# A nanobody against the phosphocarrier protein HPr

The surface in question, on HPr from Planctomycetota, is largely helical. A methionine, an isoleucine and two leucines offer nonpolar contact, while a histidine and several charged residues offer hydrogen bonds and salt bridges.

Target sequence: MSAAIQHCVVVVKNPEGLHMRPADKLVRTAASFQCQIELERAGQVADCRSILSLLTLAATQGSELILRAQGPDADQAVQAISHLFESQFDEPSAAPG

Starting nanobody: QVQLVESGGGLVQPGGSLRLSCVASGFTFENFDGLYVGWFRQAPGKEREGLSLIRIGDSGETSYSDSVKGRFTISRDNAKNTVYLQMNSLKPEDTAVYYCVADIYIGGRWNPYWGQGTQVTVSS

Co-folded model of the target and the binder:
């Protein structure tokens, strides 16, 4: 049985981009899963368990990222993390912009 | 006006140590629970690299990039509005301009503030 790789494209929708607070929320969400989880922007790959790795992507509003997860709970991880991007990391509408 | 000012850079031999300071003004660490402060660096011709973060609130959580883990230590002094980066076992590849950054909630949104940087040169 091969470990299925789950992936999708996510878009940074919040105006300030993937700054420290969204990156922290992403890391905490990723920590609840067992699979390997990565984001890729323009060929640069970041481990979703490393807040510094995520910040070095320098993803701004409108950036398209490839979200990849591999492991036993990869499908659930992709769903949870995609939701973070869609909900703009639950930031108040006034706070982002 | 929010400002971050780095200091403590300079020329040091391989294997040496430096301690960088980042002094914040225009806000106080005690007024911003959950605030993160980070250290990044940028060498000539390279992209900016994140090194370490510290959460200023009660938890004091820290994180480090693999390139500096075990050699660099981030710490804080909330009373002085200052974050430090203790850099040990320095290597020539650590040569860069080192920047302090904070995400600060002002004007109803989170805003990144960067210092102007301090040069660190590791050379024999």
């Amino acid at each position: 049985m091969s470990a299925a790789i789950q992936h999708c494209v996510v878009v940074v929708k919040n105006p300030e981009g993937l700054h420290m607070r969204p990156a922290d929320k992403l890391v905490r969400t990723a920590a609840s899963f067992q699979c390997q989880i990565e984001l890729e922007r323009a060929g640069q790959v970041a481990d979703c368990r490393s807040i510094l790795s995520l910040l070095t992507l320098a993803a701004t509003q409108g950036s398209e990222l490839i979200l990849r997860a591999q492991g036993p709970d990869a499908d659930q991880a992709v769903q949870a993390i995609s939701h973070l991007f869609e909900s703009q990391f639950d930031e108040p509408s006034a706070a982002p912009g | 006006q929010v400002q971050l000012v780095e200091s403590g850079g300079g020329l040091v031999q391989p294997g040496g140590s430096l301690r960088l300071s980042c002094v914040a003004s225009g806000f106080t660490f005690e007024n911003f629970d959950g605030l993160y402060v980070g250290w990044f660096r940028q060498a000539p011709g390279k992209e900016r690299e994140g090194l370490s973060l510290i959460r200023i609130g009660d938890s004091g959580e820290t994180s480090y990039s693999d390139s500096v883990k075990g050699r660099f230590t981030i710490s804080r002094d909330n009373a002085k509005n200052t974050v430090y980066l203790q850099m040990n076992s320095l290597k020539p590849e650590d040569t860069a301009v080192y920047y302090c950054v904070a995400d600060i909630y002002i004007g109803g949104r989170w805003n990144p503030y960067w210092g102007q940087g301090t040069q660190v040169t590791v050379s024999s």

All structures and outcomes here are computed predictions, untested by experiment. Numbering runs sequentially along each chain and follows no antibody scheme. Each variant mutates the working design, the best nanobody so far, and replaces it only by ranking higher.

## G38F

The starting nanobody has no reliable placement on HPr, so Gly38 in CDR1 has no assignable partners. Phenylalanine here ranks lower. The placement stays uncertain, leaving the loss unexplained.

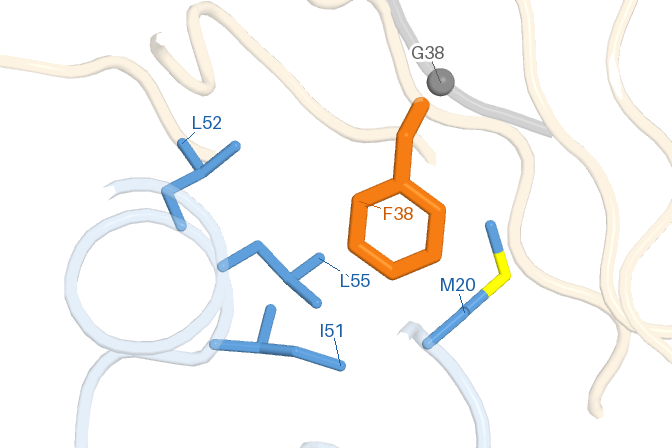
G38F with target Met20, Ile51, Leu52 and Leu55, showing the old residue in gray, the new in orange and the target in blue. Only one of the repeated predictions is pictured each time, with dashes for its possible hydrogen bonds; the discussion ignores those that don't recur across predictions.

## Y105R

Arginine replaces CDR3 Tyr105, whose partners are likewise unknown. The ranking holds steady, and the complex remains poorly defined.

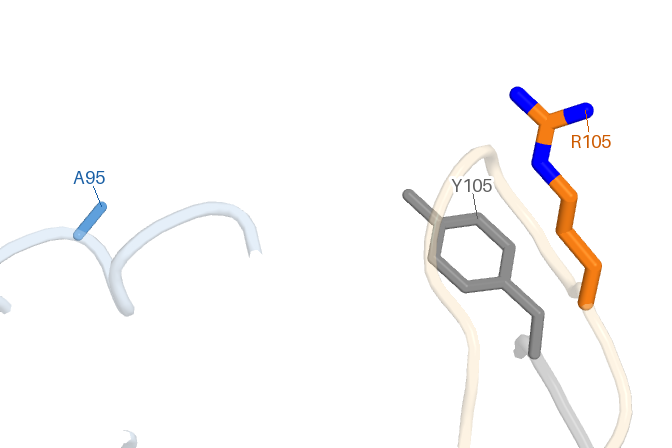
Y105R with target Ala95.

## D103V and R109F

Two charged CDR3 residues, neither reliably placed, become hydrophobic. The result is a predicted loss, with no trustworthy interface to interpret.

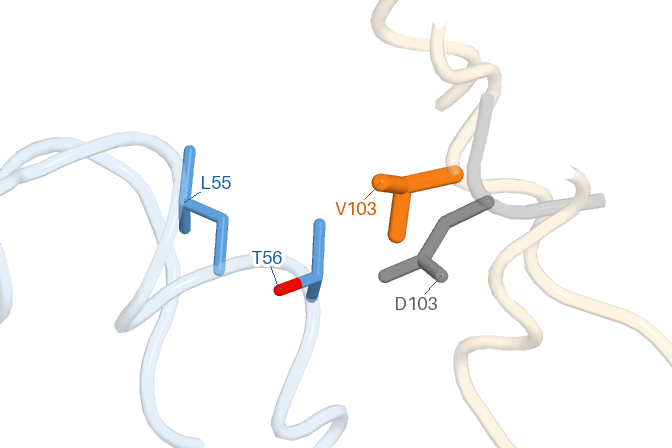
D103V with target Leu55 and Thr56, the old binder overlaid on the new pose.

## Y36V

Tyr36 in CDR1, also without defined contacts, shrinks to valine. This variant ranks lower. It too fails to settle on HPr, so the cause is unclear.

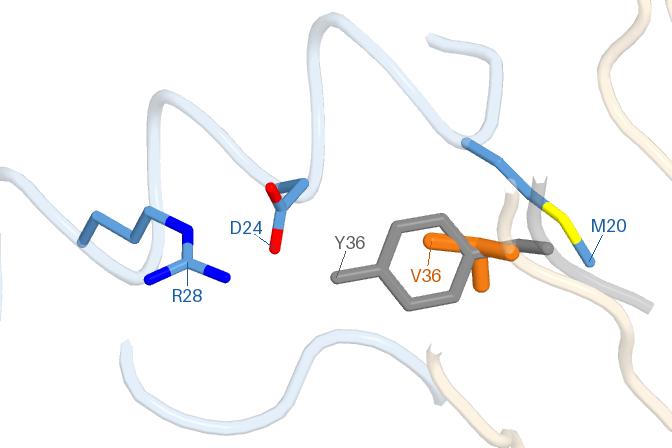
Y36V with target Met20, Asp24 and Arg28.

## P112Q

Glutamine replaces CDR3 Pro112, which has no established partner. A predicted gain follows, and the mutation is kept. The nanobody now takes a defined position, with Gln112 grazing target Glu16, His19 and Met20. Such light contacts suggest that releasing proline's backbone constraint may matter more than adding the amide.

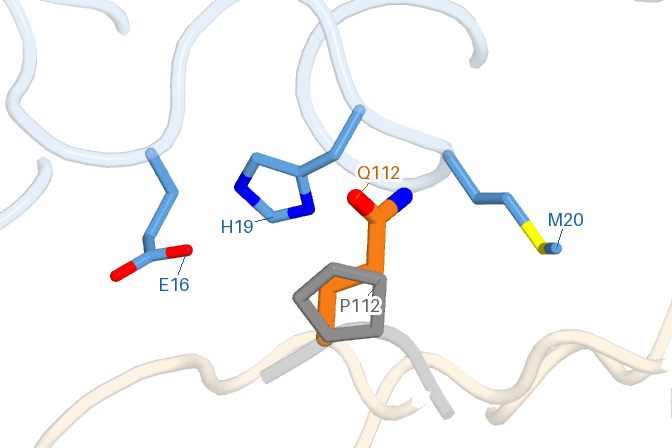
P112Q with target Glu16, His19 and Met20.

## V37I, I104V and Q112R

Val37 in CDR1 brushes target Met20; in CDR3, Ile104 has no lasting contact and Gln112 has its light ones. Mutating all three lowers the ranking.

Ile37 and Val104 hold no contact, and Arg112 only grazes target His19. Binder Trp110 gains target Glu16, but framework Phe40, Gly50 and Ser65 lose target Leu55, Thr56 and Leu52, respectively. That loosening may explain the loss, though no single mutation can be blamed.

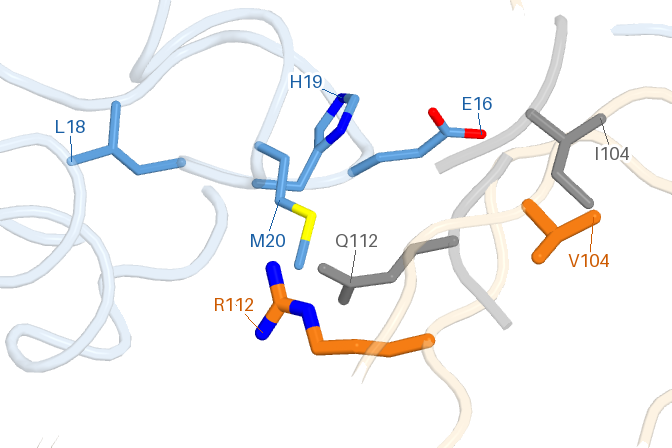
Q112R and I104V with target Glu16, Leu18, His19 and Met20.

## S59G and E61Y

Neither Ser59 nor Glu61 in CDR2 steadily touches HPr. Replacing both brings a predicted loss. Gly59 stays free, Tyr61 rests against target Ile51, and binder Trp110 reaches target Glu16. However, the framework loses its hydrogen bond to target Thr56 and its packing against Leu52, which may outweigh the additions.

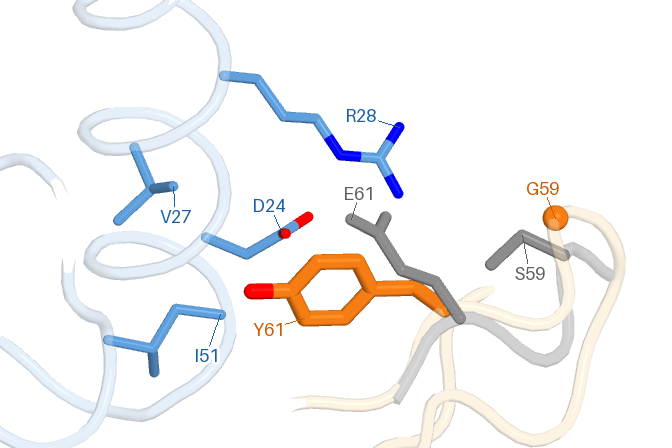
E61Y and S59G with target Asp24, Val27, Arg28 and Ile51, the old binder overlaid on the new pose.

## G38A and N111S

Gly38 only skims target Met20, and CDR3 Asn111 has no steady partner. The variant ranks higher and becomes the working design. Ala38 now packs against Met20, while Ser111 remains unengaged. A methyl group plausibly fills a small gap beside the methionine, although this pair alone cannot separate the two effects.

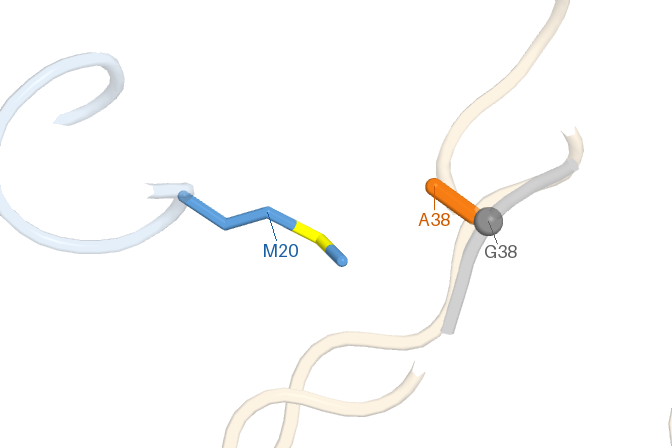
G38A with target Met20.

## Y36F, R55G and G108D

Tyr36 lies against target Met20, Arg21 and Asp24 and hydrogen-bonds to the last. Arg55 in CDR2 forms a salt bridge with the same aspartate, despite nearby target Arg28. Gly108 in CDR3 brushes target Pro92 and Pro96. Changing all three causes a large predicted loss.

Phe36 retains only Met20, Gly55 has no partner, and Asp108 grazes Pro92. Binder Ser65 also leaves target Leu52. Removing both polar partners of Asp24 is the likeliest cause.

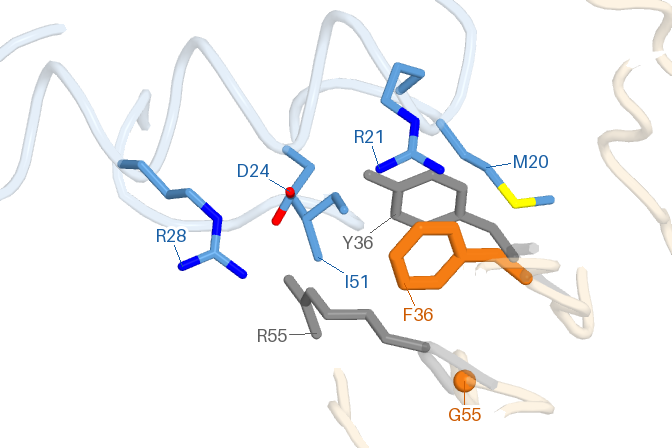
Y36F and R55G with target Met20, Arg21, Asp24 and Arg28.

## G108D and W110E

Acids replace Gly108, in light contact with the two target prolines, and CDR3 Trp110, which rests on target His19, Arg21 and Glu91. The ranking hardly moves, and neither is kept.

Asp108 packs against target Pro92. Glu110 meets target Glu16 and hydrogen-bonds to His19, but sits near the negative Glu91. Binder Tyr105 gains target Arg21 while binder Asp103 loses its packing on His19, so benefits and costs may cancel.

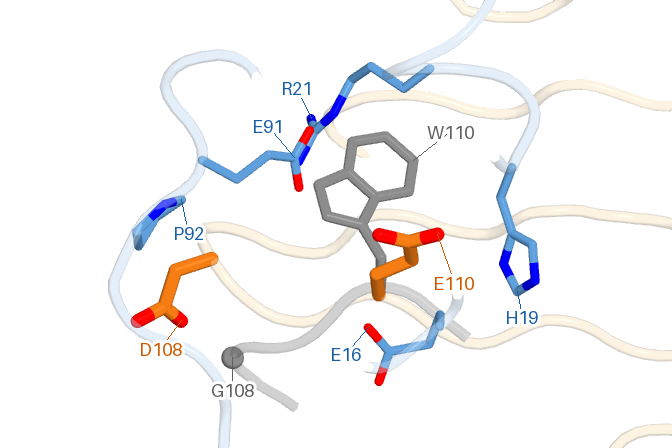
W110E and G108D with target Glu16, His19, Arg21, Glu91 and Pro92.

## Y105R in a new background

In the current working design, Tyr105 makes no sustained contact with HPr. Arginine again leaves the ranking essentially unchanged. It finds no partner either, which probably explains the indifference.

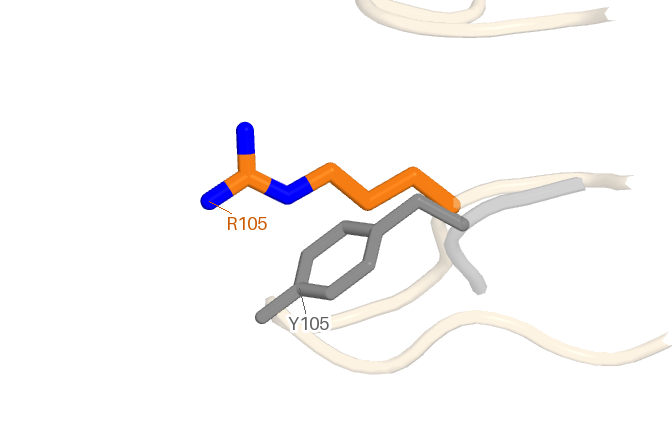
Y105R, with no target residue near enough to draw.

## Y36K, V37W and G107R

Tyr36 engages target Met20, Arg21 and Asp24, while Val37 grazes Met20 and CDR3 Gly107 grazes target Pro96. The triple variant ranks far lower. Its position on HPr becomes uncertain, so contacts cannot identify the cause, though losing the tyrosine and enlarging its neighbor could disrupt CDR1.

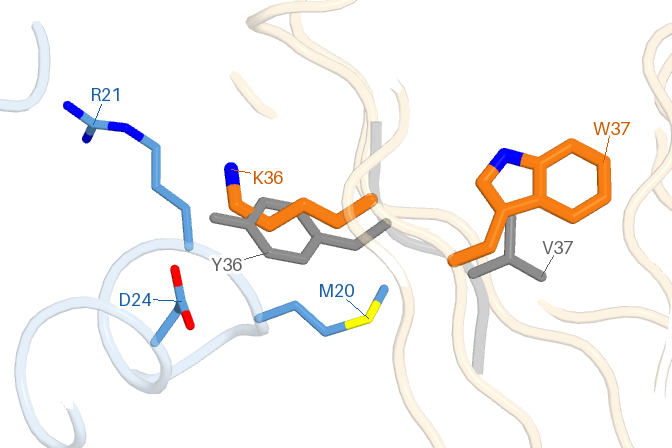
Y36K and V37W with target Met20, Arg21 and Asp24.

## A38G

Ala38, packed against target Met20, reverts to glycine while Ser111 stays. The reversion is a predicted loss. Gly38 scarcely reaches the methionine, and this single change isolates the value of the methyl group. Phenylalanine's earlier loss, though in a poorly defined complex, suggests that space is limited.

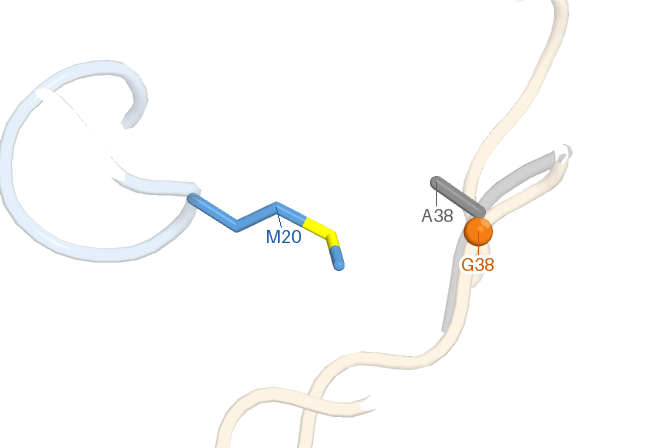
A38G with target Met20.

## D58G, Y105R and W110E

Asp58 in CDR2 and Tyr105 lack steady partners, while Trp110 lies on target His19, Arg21 and Glu91. Together the mutations yield a predicted gain, and all three are carried forward.

Glu110 keeps those three contacts and adds a salt bridge to Arg21. Arg105 also packs against that arginine, and the backbone of binder Gly34 hydrogen-bonds to it. Gly58 has no contact. This network may outweigh the repulsion between Arg105 and Arg21, and between Glu110 and Glu91. Since Y105R alone and W110E with G108D are neutral, the gain could reflect cooperation or an indirect effect of D58G.

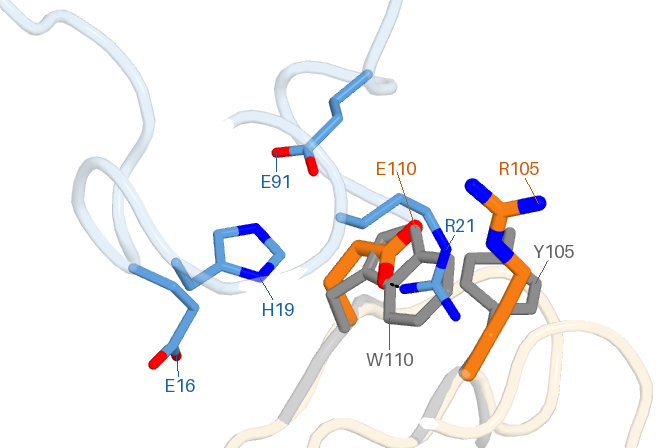
W110E and Y105R with target Glu16, His19, Arg21 and Glu91.

## L53V

Leu53 in CDR2 spans target Met20 and Ile51. Shortening it to valine drops the ranking sharply. Val53 meets target Leu52 instead, binder Ser65 loses that leucine, and binder Arg105 leaves target Arg21, although binder Gln112 settles against target His19. Leucine's reach appears to matter as well as its hydrophobicity.

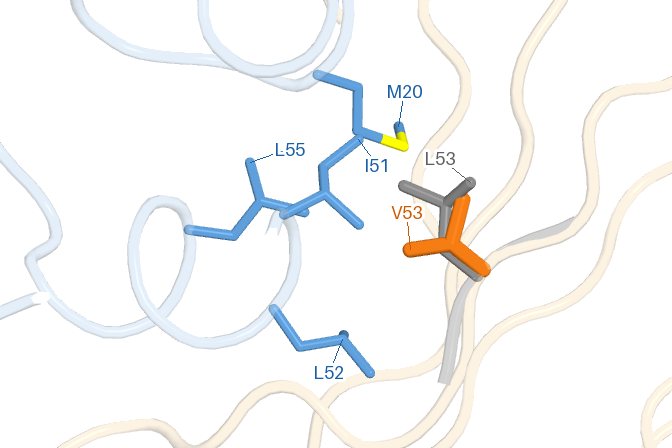
L53V with target Met20, Ile51, Leu52 and Leu55.

## L35F, Y36W and R109G

Leu35 in CDR1 has no stable contact, Tyr36 holds target Met20, Arg21 and Asp24, and Arg109 leans on target Ala95. The predicted loss from replacing them is large.

Trp36 still touches Met20 and Asp24, but gives up Arg21 and the hydrogen bond. Phe35 and Gly109 are unengaged. Binder Gly34, Ser65 and Glu110 each lose a contact, while Leu53 and Gln112 gain packing. The larger ring may unsettle the interface, but its share is not isolated.

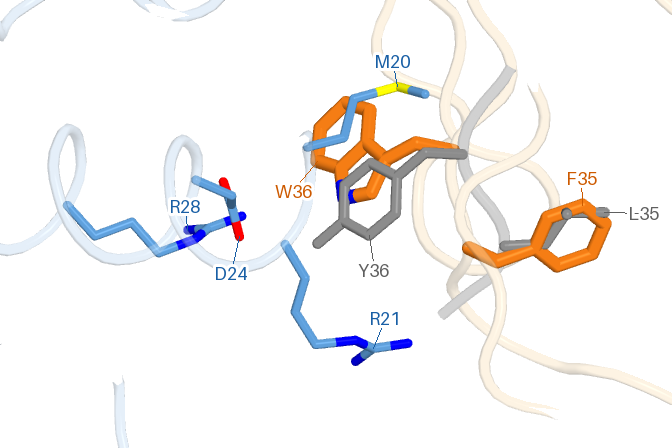
Y36W and L35F with target Met20, Arg21, Asp24 and Arg28.

## Y36R, R55E and E110D

Tyr36 and Arg55 both hold target Asp24, and Glu110 pairs with target Arg21. With all three mutated, the nanobody ranks far lower.

Arg36 takes over the salt bridge to Asp24, but loses target Met20 and Arg21 and approaches the positive Arg28, which Glu55 only grazes. Asp110 keeps the bridge to Arg21 but no longer packs against target His19 or Glu91. Charge pairing apparently cannot replace the lost packing.

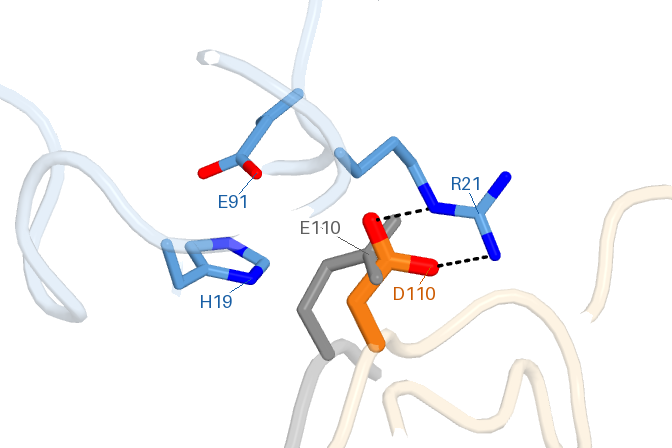
E110D with target His19, Arg21 and Glu91.

## The resulting design

The best design carries G38A, D58G, Y105R, W110E, N111S and P112Q. It ranks far above the start, and its predicted interface is moderately confident.

Final sequence: QVQLVESGGGLVQPGGSLRLSCVASGFTFENFDGLYVAWFRQAPGKEREGLSLIRIGGSGETSYSDSVKGRFTISRDNAKNTVYLQMNSLKPEDTAVYYCVADIRIGGRESQYWGQGTQVTVSS

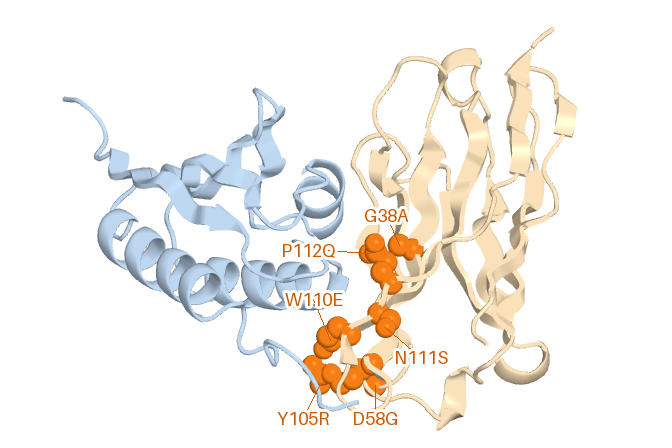
The final complex, with HPr pale blue, the nanobody pale orange and mutated side chains as orange spheres.

## What HPr asks of a binder

The predictions favor close nonpolar packing around target Met20, supplied by a small Ala38, a longer Leu53, Tyr36 and Val101. Binder Asp103 hydrogen-bonds to target His19 and the Met20 backbone, while framework Phe40, Gly50 and Ser65 hold target Leu55, Thr56 and Leu52.

They also favor polar partners for the target's charges: Tyr36 and Arg55 for Asp24, and Glu110, accompanied by Arg105 and the Gly34 backbone, for Arg21.

They disfavor proline at binder position 112, glycine or phenylalanine at 38, and valine at 53. Every variant replacing Tyr36 ranks lower, as does every variant that loses framework contacts, even when it gains others.